Biochemist: How does a binder grip helices covered in leucine and valine while also satisfying the polar and basic groups scattered among them? That is the problem posed by this phosphoenolpyruvate protein kinase sequence from a Gammaproteobacteria bacterium.

The target: MNHYLKRWQYLEIACRPQVWRRAIKTALLVGTLLMLINQGDLLMRMQLDRKTVLKIILTYLVPYLVSTTSSVAAIVEHERLAD

The starting minibinder, 87 residues long: ESEMEEAVRRLLEILVSFDFGDEMDEFEEISDEEVNSYYDEIVDYLVEFATGGDDPEEAEELKSYARQQRSQLKELFRVVRRLRRRQ

Structural biologist: All structures and binding effects here are computational predictions, with no experimental measurements behind them. Each mutant is compared with its parent, the best binder up to that point.

Biochemist: Binder E23 hydrogen-bonds to target T26 and S67, I42 touches target L65, and Y65 hydrogen-bonds to target N38, Q39 and T59. How would E23W, I42M and Y65I change engagement?

Structural biologist: They weaken predicted engagement. M42 keeps its contact and W23 spreads across the surface, but neither W23 nor I65 retains those hydrogen bonds. Losing polar partners may be the cost, though the substitutions cannot be separated.

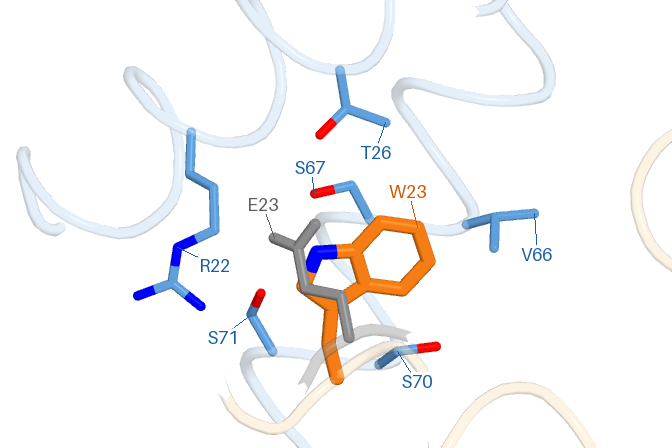
E23W beside target R22, T26, V66, S67, S70 and S71, with the old side chain gray, the new one orange and target residues blue. Dashes in these pictures mark polar contacts in a single prediction; only those that persist from model to model count as bonds in the text.

Biochemist: Binder V35 rests on target T69. Does V35A bring about stronger binding?

Structural biologist: No, predicted binding roughly matches the parent's. Alanine makes no lasting contact, so that small patch seems dispensable.

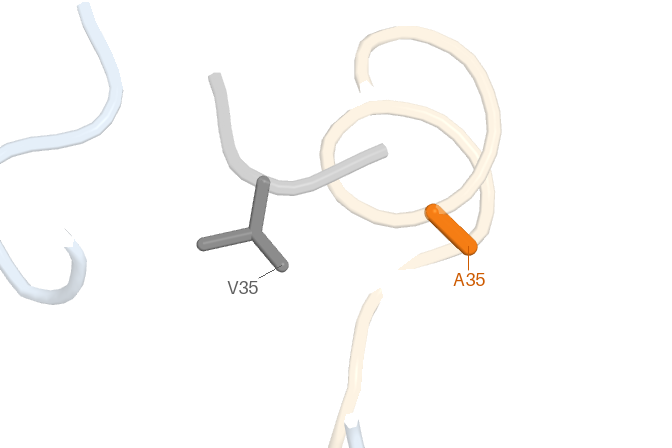
V35A, with the old binder overlaid on the new pose and no target residue near enough to draw.

Biochemist: Binder L11 lies against target T32 and L33, F20 against T26 and V30, and E34 against K6, with a hydrogen bond to H3. Can you tell me whether L11R, F20T and E34L damage the interface?

Structural biologist: Yes, predicted binding suffers, and the mutant cannot be placed reliably on the target. With no contacts to interpret, I can only suspect that putting a charge into a greasy patch and removing an aromatic ring are costly.

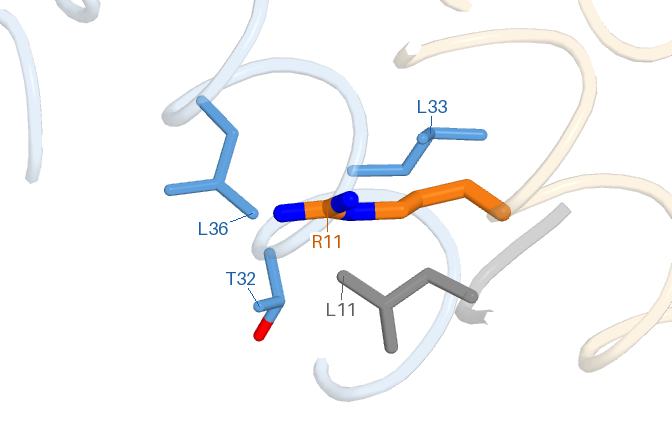
L11R, overlaid on the parent's pose, with target T32, L33 and L36.

Biochemist: Binder L12 grazes target L33, while A50 touches target L54 and hydrogen-bonds through its backbone to R50. What would L12K and A50Q do to engagement?

Structural biologist: The modelled engagement weakens. Both positions keep their contacts, so nothing local explains it. Farther away, binder E23 loses its hydrogen bonds to target T26 and S67, which may contribute.

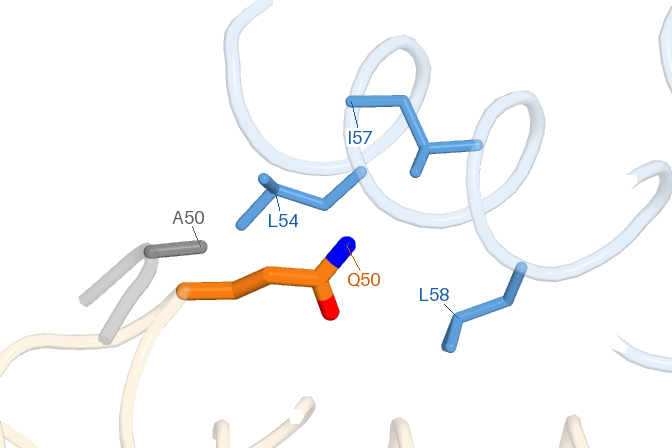
A50Q with target L54, I57 and L58.

Biochemist: Binder L15 contacts target L29 and V30. Binder Y38 lies along target K6, R7 and Y10, hydrogen-bonding to the R7 backbone. Do L15I and Y38D strengthen binding?

Structural biologist: No, computed binding stays about level. I15 adds target L33, while D38 merely brushes Y10. A gain may offset a loss, or both may matter little. The starting design remains the parent.

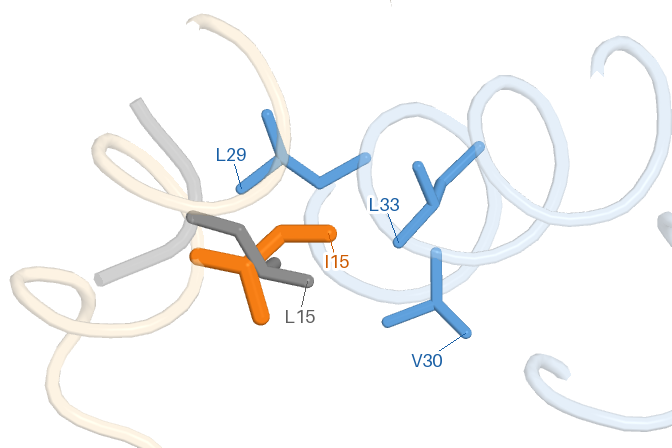
L15I with target L29, V30 and L33.

Biochemist: Binder V8 sits against target L33 and L36, and L15 against L29 and V30. Does pairing V8I with L15I harm the interface?

Structural biologist: No, it is predicted to benefit binding, and both substitutions carry forward. I8 now reaches target I37, and I15 again adds L33. The isoleucines probably fill this hydrophobic surface more completely, although neither is tested alone.

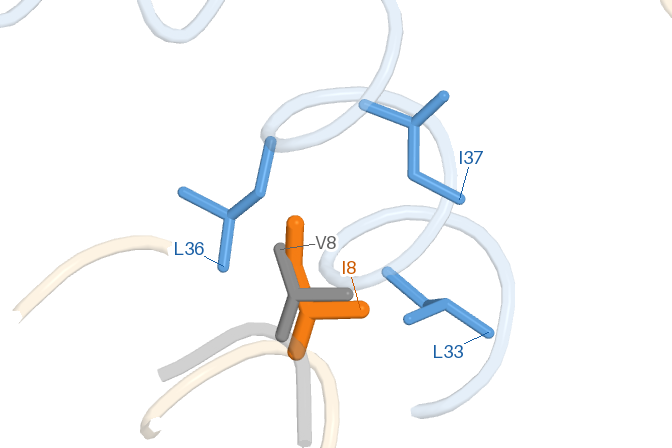
V8I with target L33, L36 and I37.

Biochemist: Binder L73 nestles among target V30, P63 and V66, whereas E29 and V79 have no regular partners. How would E29R, L73M and V79E alter engagement?

Structural biologist: They strengthen it in the model, and all three enter the parent. M73 keeps the same partners, R29 just reaches target A73, and E79 stays clear. Flexible methionine might fit better, or the altered charges might help, but the contacts do not settle it.

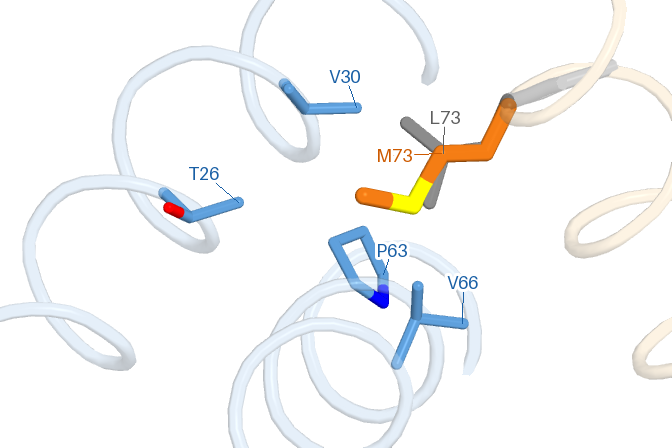
L73M with target T26, V30, P63 and V66.

Biochemist: Binder F27 presses on target V66, with a backbone hydrogen bond to S70, and R29 skims target A73. Do F27L and R29Y give tighter binding?

Structural biologist: No, binding is expected to weaken. L27 hardly reaches V66 or S70, and Y29 finds no stable partner. Leucine may be too short to replace the ring, but losing the arginine could also matter.

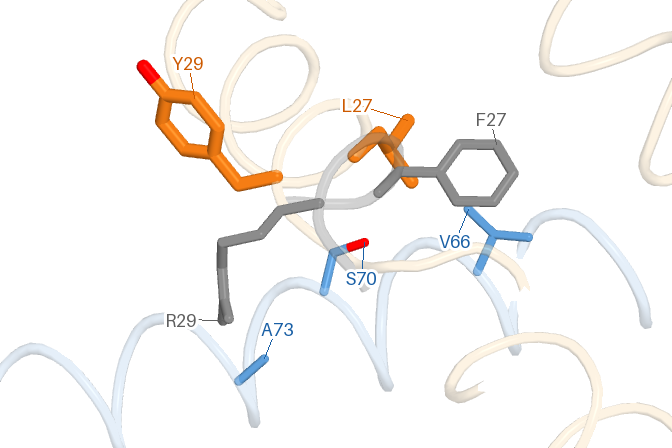
F27L and R29Y with target V66, S70 and A73.

Biochemist: Binder F20 covers target T26 and V30, and E23 touches target R22 while hydrogen-bonding to T26 and S67. Would F20W and E23L damage the interface?

Structural biologist: Yes, predicted binding suffers badly. W20 moves to target L29, and L23 only leans on T26, its side chain unable to hydrogen-bond. Distant binder M4 also loses target L36, G40 and M44. Extra bulk and lost polarity together may unseat the binder.

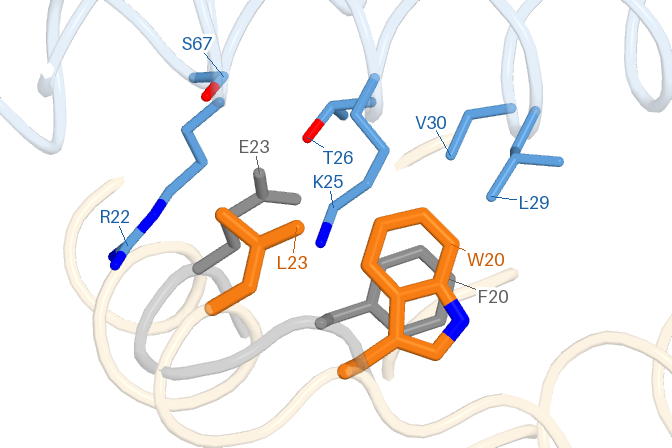
F20W and E23L, with the old binder overlaid on the new pose, beside target R22, K25, T26, L29, V30 and S67.

Biochemist: Binder S17 has no consistent contact, E26 meets target S70 and A74, and I30 meets target T69. How would S17D, E26A and I30F affect engagement?

Structural biologist: Predicted engagement is essentially unchanged. D17 stays free, A26 keeps S70, F30 shifts to target A73, and binder R29 gains a salt bridge to target E77. This edge appears to accept several arrangements.

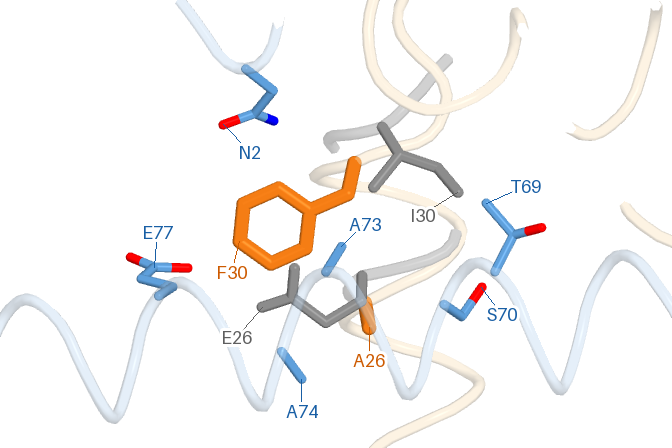
E26A and I30F with target N2, T69, S70, A73, A74 and E77.

Biochemist: Binder T51 makes no persistent target contact. Does T51V improve binding?

Structural biologist: No, it is computed to bind much like the parent. Valine only grazes target R50 and L54, probably burying too little surface to help.

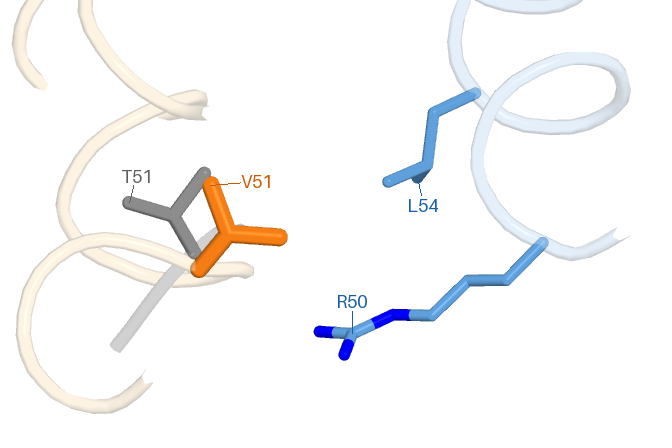
T51V with target R50 and L54.

Biochemist: Binder E1, at the amino terminus, also lacks a steady partner. Can you say whether E1S hurts the interface?

Structural biologist: It does not; predicted binding benefits, and S1 joins the parent. Serine has no steady partner either, so contacts offer no explanation. Removing a negative charge near target D41 might ease repulsion, but that is conjecture.

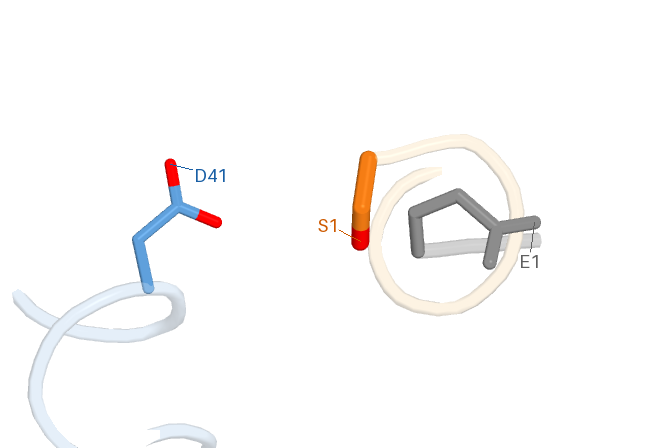
E1S with target D41.

Biochemist: Binder A66 lightly touches target V62. How would A66I change engagement?

Structural biologist: It weakens engagement in the prediction. I66 gains packing against target L58 and V62, but binder L62 loses target L54 and K55. The branched side chain may wedge the helices apart, so added contact in one place costs contact nearby.

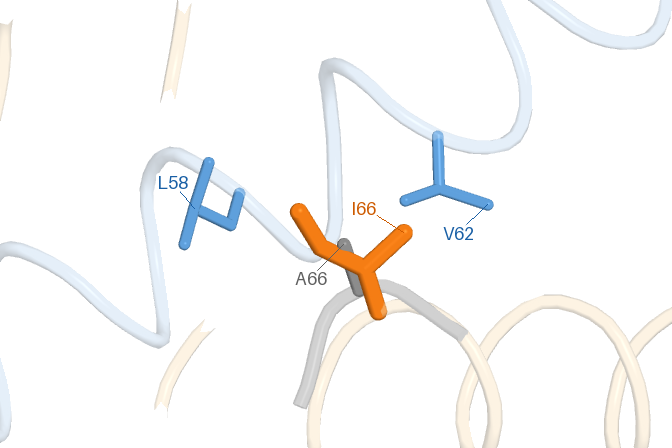
A66I with target L58 and V62.

Biochemist: Binder E3 just brushes target M44. Does E3K produce stronger binding?

Structural biologist: No, modelled binding is about the same. Lysine makes no lasting contact, and tolerance of a charge reversal suggests a position facing mostly solvent.

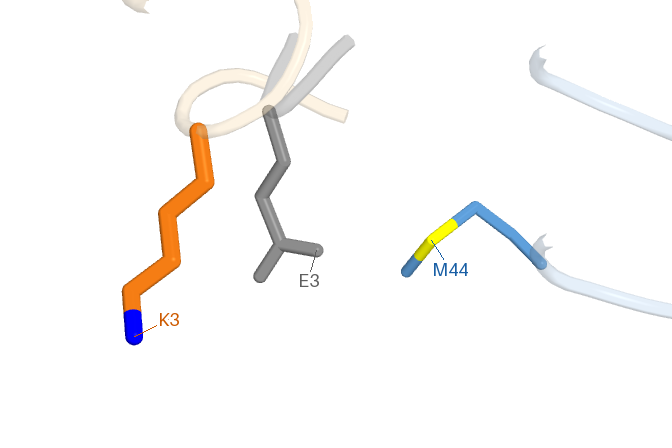
E3K with target M44.

Biochemist: Binder E41 forms a salt bridge with target R7, and binder L62 fits against target L54, K55 and L58. Do E41D and L62I compromise the interface?

Structural biologist: Yes, binding is predicted to suffer. D41 loses the bridge, presumably for being one carbon shorter. I62 keeps L54 but trades K55 and L58 for target K51. Either loss could be responsible: preserving charge or size need not preserve reach and shape.

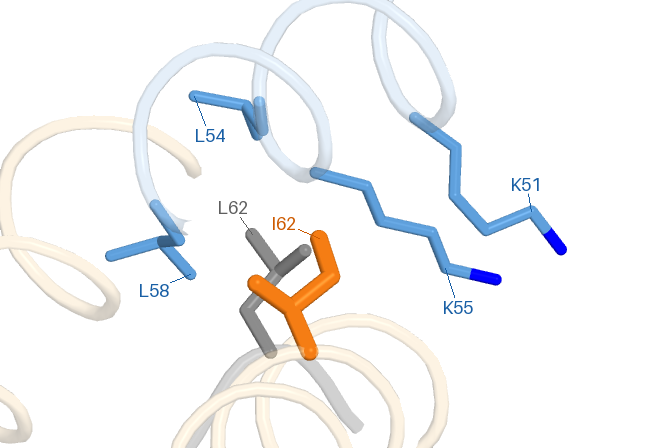
L62I with target K51, L54, K55 and L58.

Biochemist: In this parent, binder I30 touches target T69 and A73. What would I30Q do to engagement?

Structural biologist: It leaves computed engagement about where it is, although glutamine only skims both residues. As with the earlier phenylalanine, this suggests an undemanding position.

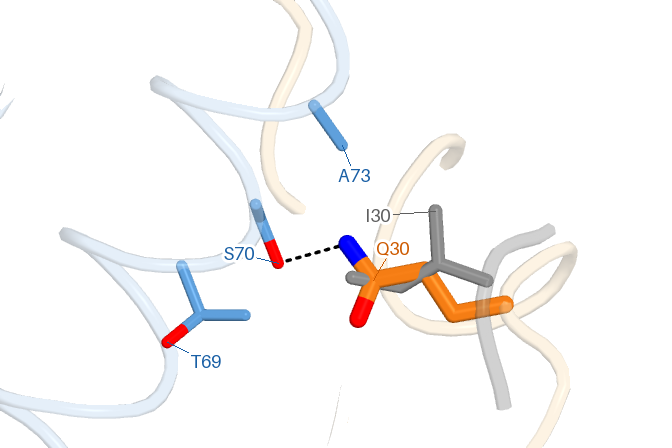
I30Q with target T69, S70 and A73.

Biochemist: Binder E33 contacts target M1, E34 grazes target Y4, and A50 rests on target L54. Do E33N, E34M and A50E bring stronger binding?

Structural biologist: No, predicted binding weakens. N33 loses its contact, M34 scarcely meets target T69, and E50 brushes target R50 and L54 without forming a salt bridge. Binder Y38 also loses its hold on target R7. The region near the target's amino terminus may loosen, but no single substitution can be blamed.

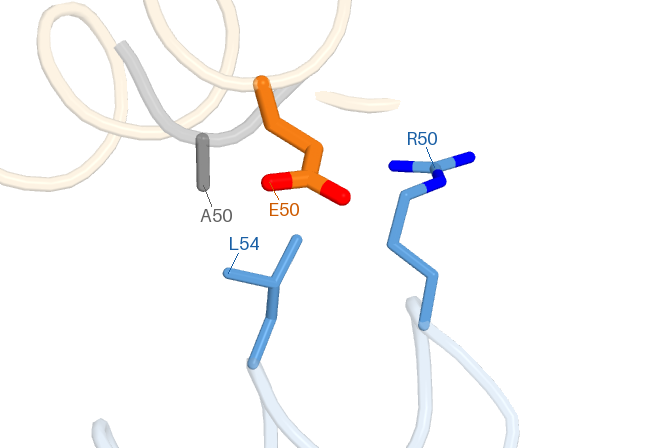
A50E, with the old binder overlaid on the new pose, beside target R50 and L54.

Biochemist: Which design is best overall?

Structural biologist: The one carrying E1S, V8I, L15I, E29R, L73M and V79E. Its interface is confidently modelled, and its predicted binding is far better than the starting design's.

Its sequence: SSEMEEAIRRLLEIIVSFDFGDEMDEFERISDEEVNSYYDEIVDYLVEFATGGDDPEEAEELKSYARQQRSQMKELFREVRRLRRRQ

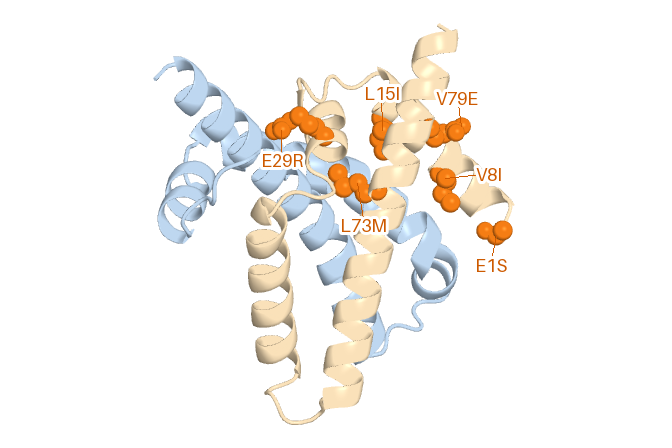
The final complex, with the target pale blue, the binder pale orange and side chains that differ from the start as orange spheres.

Biochemist: So what does this target want from a binder?

Structural biologist: The predictions favor well-fitted hydrophobic side chains: binder I8, L11 and I15 along the target's L29 to I37 stretch, phenylalanines at 20 and 27 against target V30 and V66, L62 against target L54 and L58, and M73 beside target P63.

They also favor keeping the polar anchors: binder E23 for target T26 and S67, Y65 for target Q39 and T59, and the full-length E41 for target R7. Most of these preferences come from combined substitutions, so individual contributions remain uncertain.

Binder positions 3, 30, 35 and 51 look tolerant, and position 1 does better with serine than glutamate. The models argue against isoleucine at 66, where alanine leaves room, and more tentatively against charge at 11, resizing the phenylalanines, or trading hydrogen bonds for hydrophobic bulk.